Designing a nanobody against an Enterobacteriaceae DUF3846 domain-containing protein

Target, the DUF3846 domain-containing protein: MALLISADDRITRLSPLDLEGSRDNDGAFSLADMQQLVGGYIEAVKLNPVIVHENIRYCWLIINEEGKLLSLPVNKNATLLVKSVISPGDYIVGNALMLEETEFQ

Starting nanobody, numbered sequentially along the chain: EVQLVESGGGQVETGGSLRLSCQASGSFSSKTVFAWFRQRPGKEREFVATIGSTDAYITYGSSVKGRFTISRDNAKSTVYLQMNSLKPEDTAVYYCYAVYWREQSWGQGTQVTVSS

Modelled complex:
């Protein structure tokens, strides 16, 4: 179960099985569906260490590859959740999708 | 490749409303993501709204949430931005944006001017 952290402060749990384009994708989100969720080209960031939130181990952060170039809004919730794996003073912009290990191929 | 043409810009008084249209043509899908961005005079381009294939994939910038509504009509290949309760700080060039797979496109922009 993935975590969608919207830049407009919504946090939603989401499964590939809930999306028509991803339900037949071996438990992973399709590229097209990830683009839907982040609003553009994707960048996949491996979370090291993994982020444990509500007993789920998140291994991947999916964000808009051009988010800072496009001046997407700062995502305060996502920035706080991944603080341990980004540089001090860095931040996440736009919608962020946190994935379990098998949800990204 | 998607081609995008914006229309509906113009001058309107504070508190007024305006509806922008973005006509999409060429090769695109119901899964193409559309967005609106704007650029105020002397400022960097900023995000306004995005829409995917359903309203579950809609996100607004904080400065426009509650006042602006993005929508799409796939039968007409058109994306709309309904702008209500307009303020002088909404004065900007508004750009339509589309992305699907490895392709992205920008429109030419349409000017919106909100007078005091």
């Amino acid at each position: 179960m993935a975590l969608l952290i919207s830049a407009d402060d919504r946090i939603t749990r989401l499964s590939p099985l809930d999306l028509e384009g991803s339900r037949d994708n071996d438990g992973a989100f399709s590229l097209a569906d990830m683009q839907q969720l982040v609003g553009g080209y994707i960048e996949a960031v491996k979370l090291n260490p993994v982020i444990v939130h509500e007993n789920i181990r998140y291994c991947w952060l999916i964000i808009n590859e051009e988010g800072k170039l496009l001046s997407l809004p700062v995502n305060k919730n996502a920035t706080l959740l991944v603080k341990s794996v980004i540089s001090p003073g860095d931040y996440i912009v736009g919608n962020a999708l946190m994935l379990e290990e098998t949800e990204f191929q | 490749e998607v081609q995008l043409v914006e229309s509906g810009g113009g001058q309107v008084e504070t508190g007024g409303s305006l509806r922008l249209s973005c006509q999409a043509s060429g090769s695109f899908s119901s899964k193409t993501v559309f967005a609106w961005f704007r650029q105020r005079p002397g400022k960097e381009r900023e995000f306004v709204a995005t829409i995917g294939s359903t309203d579950a994939y809609i996100t607004y910038g904080s400065s426009v949430k509650g006042r602006f509504t993005i929508s799409r009509d796939n039968a007409k290949s058109t994306v709309y931005l309904q702008m209500n309760s307009l303020k002088p700080e909404d004065t900007a060039v508004y750009y339509c944006y589309a992305v699907y797979w490895r392709e992205q496109s920008w429109g030419q922009g349409t000017q919106v001017t909100v007078s005091s």

All structures and changes in binding described here are computed predictions, not measurements.

1. What would you expect Q to T at position 104, in the binder's CDR3, to do to binding? The prediction is that it weakens it. Q104 lies against the target's Y41 and forms a backbone hydrogen bond with it. Threonine is shorter and branches close to the backbone, so it may cover that ring less well, but the variant has no reliable pose in which to check. The starting sequence remains the template, the best design so far.

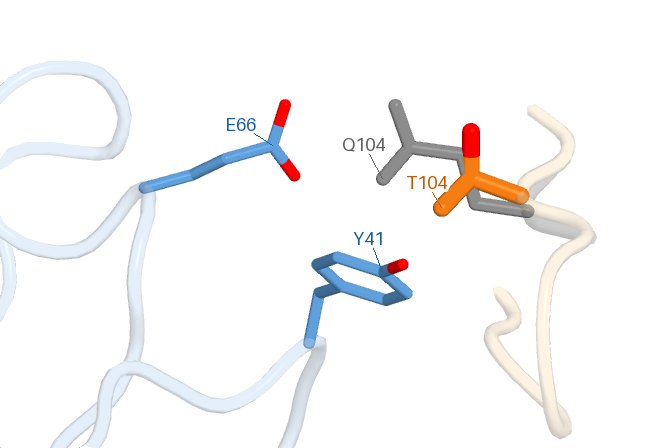
Q to T at position 104 beside target Y41 and E66, with the old side chain gray, the new one orange and the target's residues blue. In every panel, a dashed line is a polar contact in that particular model; the text follows the consensus of the predictions, so the two can differ.

2. Do S to R at position 53 in CDR2 and R to W at position 102 in CDR3 loosen the binder's hold? Yes, the predicted hold is reduced. In the template, S53 makes a backbone hydrogen bond to the target's Q36, and R102 makes one to its Y41. Both replacements add bulk where the chains approach closely, but the model cannot place this design with confidence, and neither can be singled out. Both are dropped.

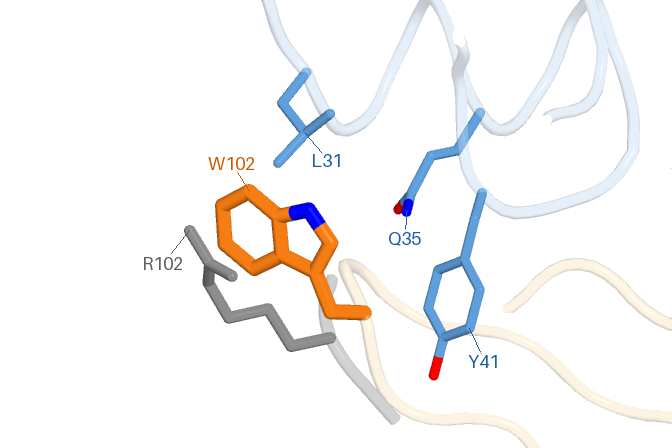
R to W at position 102, laid onto the template's pose near target L31, Q35 and Y41.

3. Take K to L at position 31 in CDR1 with Y to W at position 97 in CDR3: better binder, worse, or equivalent? Worse, by prediction. K31 forms a salt bridge with the target's D33 and a backbone hydrogen bond to Q36, while Y97 only grazes the target's G39, E66 and L70. Leucine cannot form a salt bridge and tryptophan needs more room, but with the pose uncertain, the cause stays open. The template is unchanged.

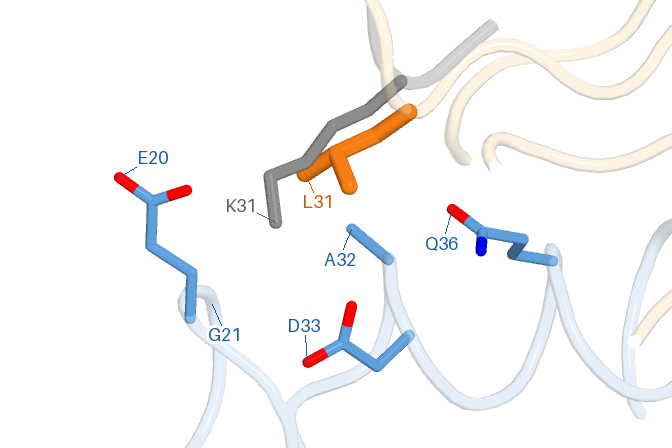
K to L at position 31, with target E20, G21, A32, D33 and Q36.

4. What is the expected outcome of K to Y at position 31 together with V to I at position 99 in CDR3? Binding is predicted to diminish. Tyrosine removes the charge facing the target's D33. V99 rests on the target's G40 and Y41, and because glycine has no side chain, the binder there lies against backbone, where an extra carbon might be hard to fit. No dependable pose emerges to separate these possibilities, and neither replacement is kept.

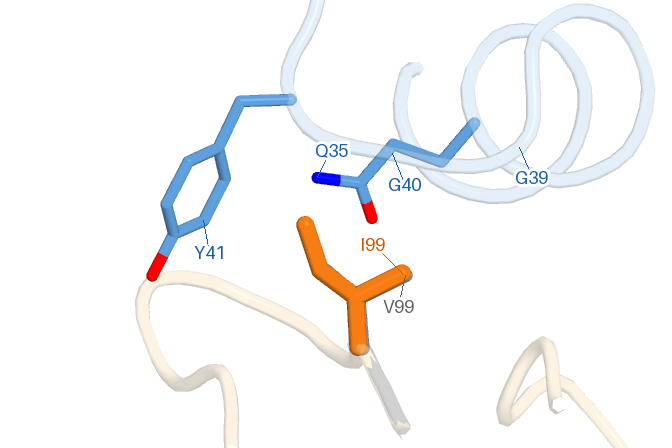
V to I at position 99, overlaid on the template's pose by target Q35, G39, G40 and Y41.

5. How does a design with T to W at position 59 in CDR2 and W to L at position 101 in CDR3 compare with the template? It is predicted to outperform it by a wide margin. T59 touches the target's D8 and hydrogen-bonds to N95; W59 instead packs against L37 and N95, offering a broad ring to a nonpolar side chain. L101 keeps the tryptophan's contact with target L31 and its backbone hydrogen bond to Q35, and adds A32 on the same helix. Either could improve the fit, so the credit belongs to the pair. This design becomes the template.

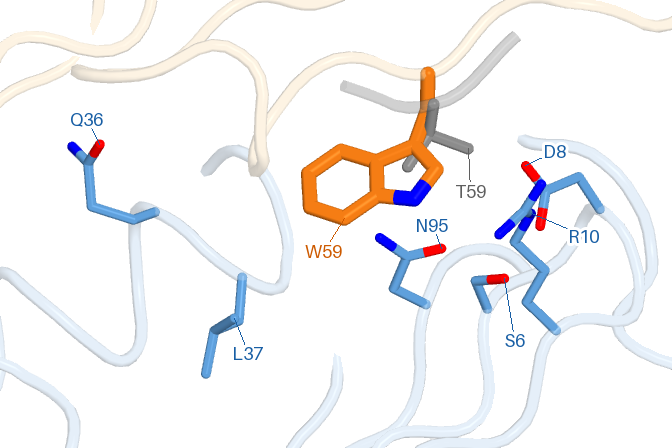
T to W at position 59 among target S6, D8, R10, Q36, L37 and N95.

6. What should S to N at position 53 do to the strength of binding? It is expected to weaken it. In this template, S53 holds the target's Q36 through both a backbone hydrogen bond and a side-chain one. N53 keeps the first but merely rests against Q36 in place of the second. Serine's short hydroxyl seems better positioned for this partner than the longer amide, and serine stays.

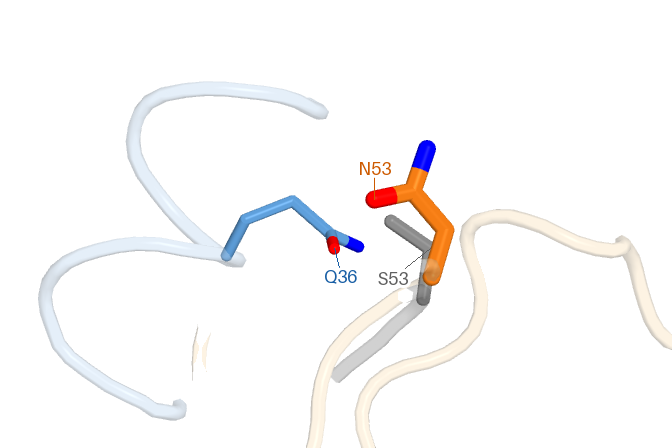
S to N at position 53, next to target Q36.

7. Does Q to R at position 104 reduce how well the binder holds on? No, the modelled hold becomes firmer. Arginine still packs against the target's Y41, and although glutamine's backbone hydrogen bond is not seen in this model, a salt bridge to the target's E66 appears. A long side chain with a positive tip can lie along the ring and reach the acid, which plausibly explains the gain. R104 joins the template.

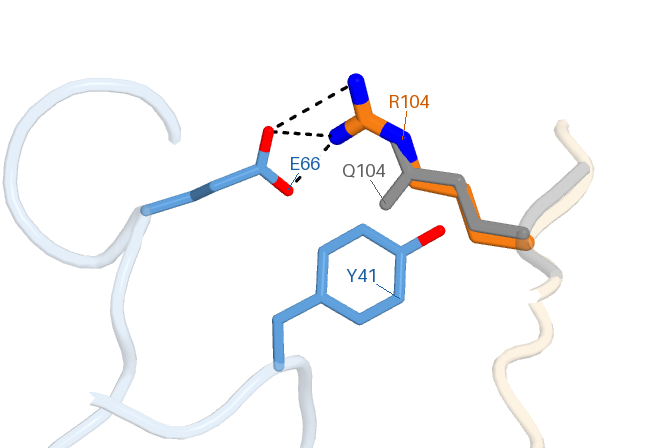
Q to R at position 104, with target Y41 and E66.

8. Is the binder better, worse or equivalent with S to N at position 53 and A to I at position 56, both in CDR2? It is predicted to be worse. N53 again retains only the backbone hydrogen bond of the two that serine makes to the target's Q36. Neither alanine nor isoleucine at 56 has a lasting contact with the target here, so nothing visible compensates. The result resembles that of asparagine alone, and the template stands.

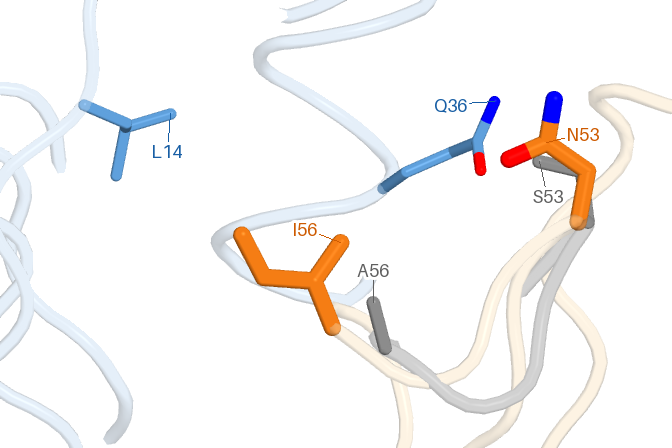
S to N at position 53 and A to I at position 56, with target L14 and Q36.

9. What outcome do you expect from V to H at position 99? Predicted binding falls sharply. Histidine keeps valine's contacts with the target's G40 and Y41 and even adds Q35, so the contacts alone do not explain the loss. One possibility is that a larger, polar ring fits poorly where a compact nonpolar group sits against the target's backbone. Touching more of the target need not help, and V99 is retained.

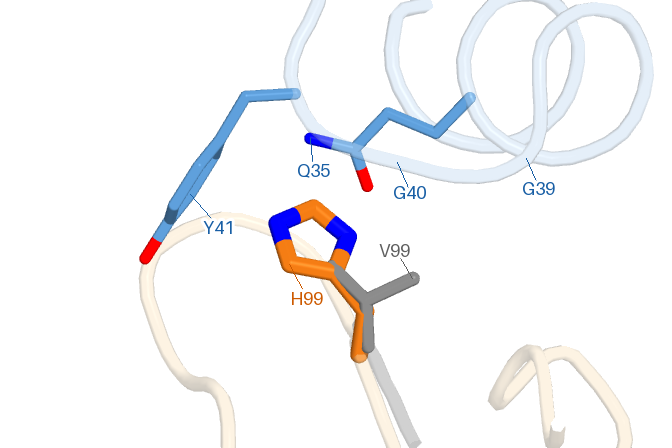
V to H at position 99, near target Q35, G39, G40 and Y41.

10. How do V to S at position 33 in CDR1 and A to I at position 56 fare against the template? They are predicted to roughly match it. S33 keeps valine's contact with the target's Q36 but loses G39, while I56 now reaches the target's L14. Elsewhere, the binder's Y57 gains a hydrogen bond to D33, its W59 touches A7 and its V99 touches Q35, but its K31 loses the salt bridge to D33. Gains and losses may simply cancel, and the template is kept.

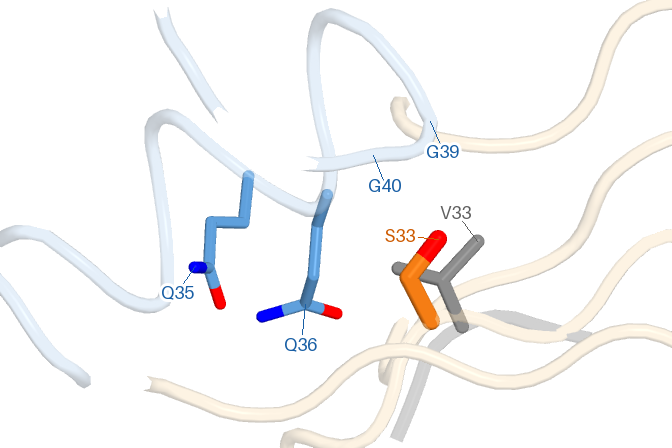
V to S at position 33, with target Q35, Q36, G39 and G40.

11. What would K to Y at position 31, combined with S to N at position 53, do to binding? They are expected to weaken it. Y31 gives up the salt bridge to the target's D33 but keeps the backbone hydrogen bond to Q36, packs against G21, A32 and Q36, and hydrogen-bonds to the backbone of G21. N53 once more loses serine's side-chain bond to Q36. Since asparagine is unfavorable by itself, the loss cannot be pinned on tyrosine. Neither is carried forward.

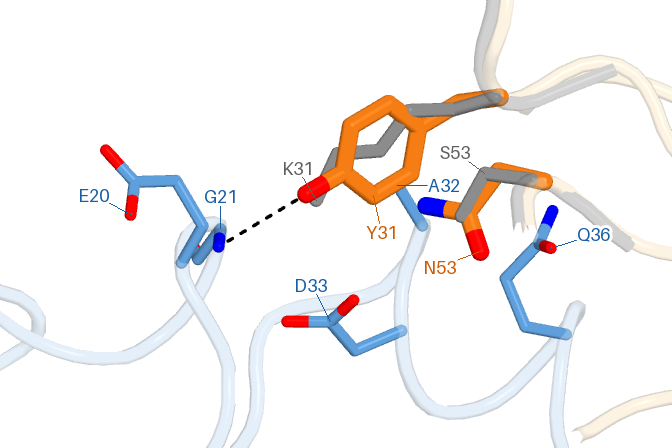
K to Y at position 31 and S to N at position 53, by target E20, G21, A32, D33 and Q36.

12. Does L to G at position 101 lessen the binder's grip? Yes, the computed grip is greatly reduced. Glycine preserves the backbone hydrogen bond to the target's Q35, but leucine's packing against target L31 and A32 disappears. That hydrogen bond is apparently not enough: this nonpolar patch of helix seems to need a side chain over it, and glycine may also make CDR3 floppier. L101 stays.

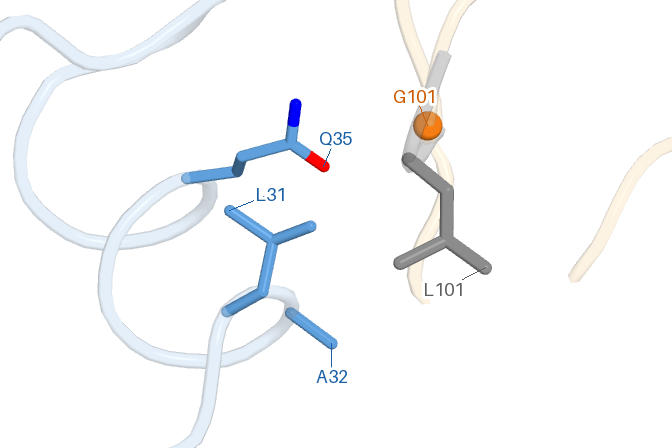
L to G at position 101, facing target L31, A32 and Q35.

13. Consider R to Y at position 104: better, worse, or equivalent? Much worse, according to the prediction. Tyrosine still packs against the target's Y41, but the salt bridge to E66 is gone. The binder's Y97 picks up a hydrogen bond to E66, which seems a poor substitute. Together with the earlier gain over glutamine, this suggests that charge matters here beyond covering the ring. The template keeps R104.

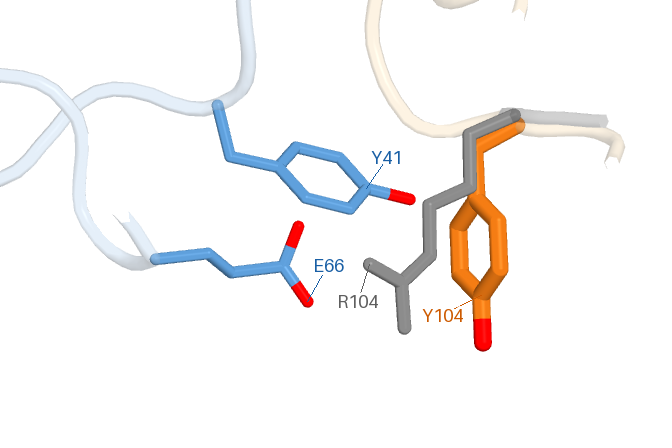
R to Y at position 104, with target Y41 and E66.

14. What is the expected outcome of K to Y at position 31 with Y to F at position 57 in CDR2? Binding is predicted to improve. Y31 packs against the target's Q36, without lysine's salt bridge to D33 or its backbone hydrogen bond. F57 lies on the target's Q36 and L37 just as tyrosine does. The contacts do not readily account for the gain, though shedding a hydroxyl beside L37 could make the ring easier to bury. Neither replacement is tested alone, and both enter the template.

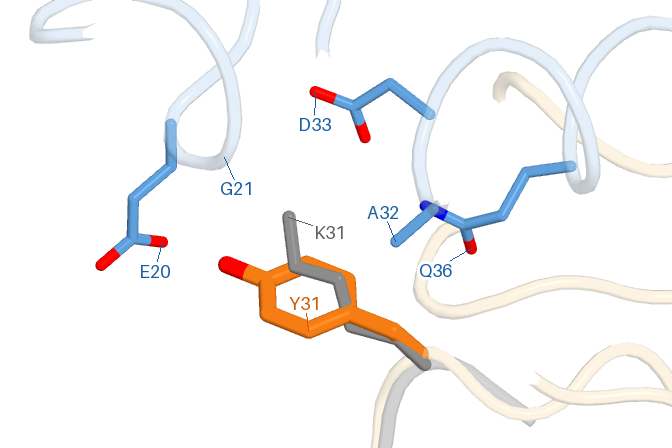
K to Y at position 31 alongside target E20, G21, A32, D33 and Q36.

15. How does W to Q at position 59 compare with the template? It is predicted to fall far short. W59 here spans the target's S6, L37 and N95, linking a strand, a helix and a loop. Glutamine offers only a hydrogen bond to N95. The binder's framework F47 also loses target P73, while its Y31 gains a backbone hydrogen bond to Q36. Threonine bonds to N95 too, so broad packing appears to be worth more here than that polar contact. W59 remains.

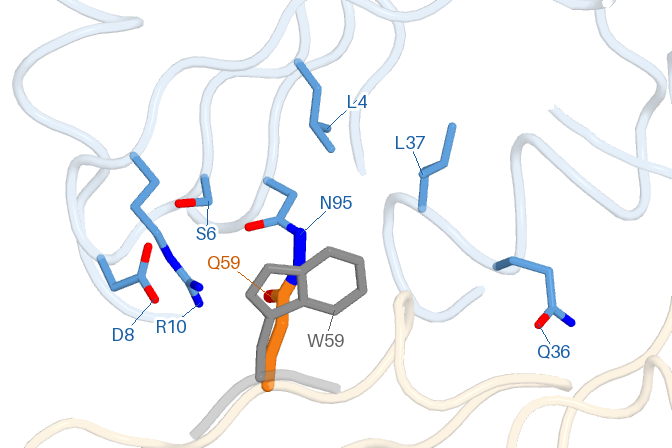
W to Q at position 59 among target L4, S6, D8, R10, Q36, L37 and N95.

16. What do you expect from F to L at position 57 plus Y to R at position 100 in CDR3? The prediction is weaker binding. L57 reaches the target's Q36 but no longer L37. Position 100 stays at the fringe, brushing the target's A32 and Q35 as tyrosine and its Q35 and Y41 as arginine. The binder's T32 gains contacts with A32 and Q35, and its E103 a backbone hydrogen bond to Y41, but its Y31 and V33 both come off Q36. Thinner cover of Q36 and L37 may be the cost, though the two replacements cannot be separated. Both are discarded.

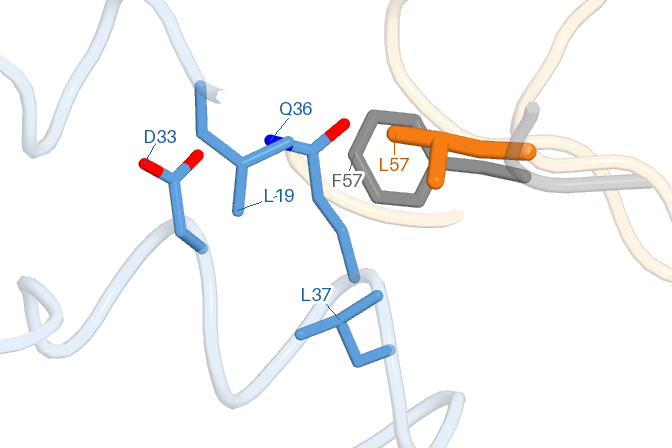
F to L at position 57, with target L19, D33, Q36 and L37.

17. Do V to P at position 33 and S to N at position 53 reduce the hold on the target? Yes, the predicted hold drops steeply. P33 keeps valine's contacts with the target's Q36 and G39 and adds Q35, while N53 loses the side-chain bond to Q36. The pose also shifts: the binder's framework E44 and R45 lose their hydrogen bonds to target S71, its W59 trades S6 for A7 and P73, and its Y97 settles on L70. Proline's rigid backbone may compound the asparagine penalty, but it is not tested alone. The template is unchanged.

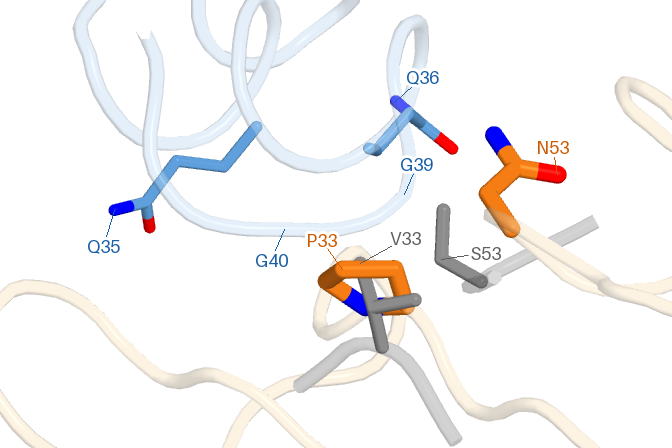
V to P at position 33 and S to N at position 53, near target Q35, Q36, G39 and G40.

The best design overall is design 14, with a confidently modelled interface and far better predicted binding than the start. It carries K to Y at position 31, Y to F at position 57, T to W at position 59, W to L at position 101 and Q to R at position 104.

Its sequence: EVQLVESGGGQVETGGSLRLSCQASGSFSSYTVFAWFRQRPGKEREFVATIGSTDAFIWYGSSVKGRFTISRDNAKSTVYLQMNSLKPEDTAVYYCYAVYLRERSWGQGTQVTVSS

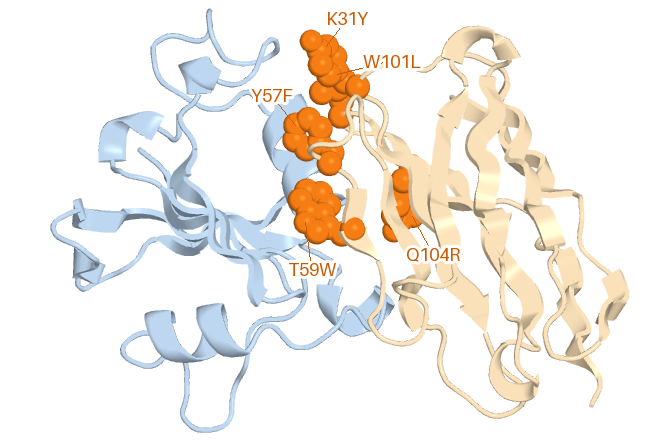
The final complex, with the target pale blue, the binder pale orange and the side chains that differ from the start as orange spheres.

So what does this target want from a binder? The predictions favor nonpolar cover for its helix from L31 to L37: a broad tryptophan at binder position 59 across L37, S6 and N95, leucine at 101 on L31, and, supported only as a pair, phenylalanine at 57 on Q36 and L37 with tyrosine at 31 on Q36. The salt bridge to D33 appears dispensable. They favor small residues at the close approaches, with serine at 53 bonding to Q36 and valine at 99 against G40 and Y41. At 104 they favor a long, positive side chain that lies on Y41 and pairs with E66. The binder's framework, never varied here, completes the modelled interface: F37, F47 and W106 cover the target's L70, L72 and P73, E44 and R45 bond to S71, and K65 pairs with D8.

The predictions argue against asparagine at 53, glutamine at 59, histidine at 99, glycine at 101, and threonine or tyrosine at 104, and they give reason for caution with proline at 33 and leucine at 57, each tried only alongside another replacement.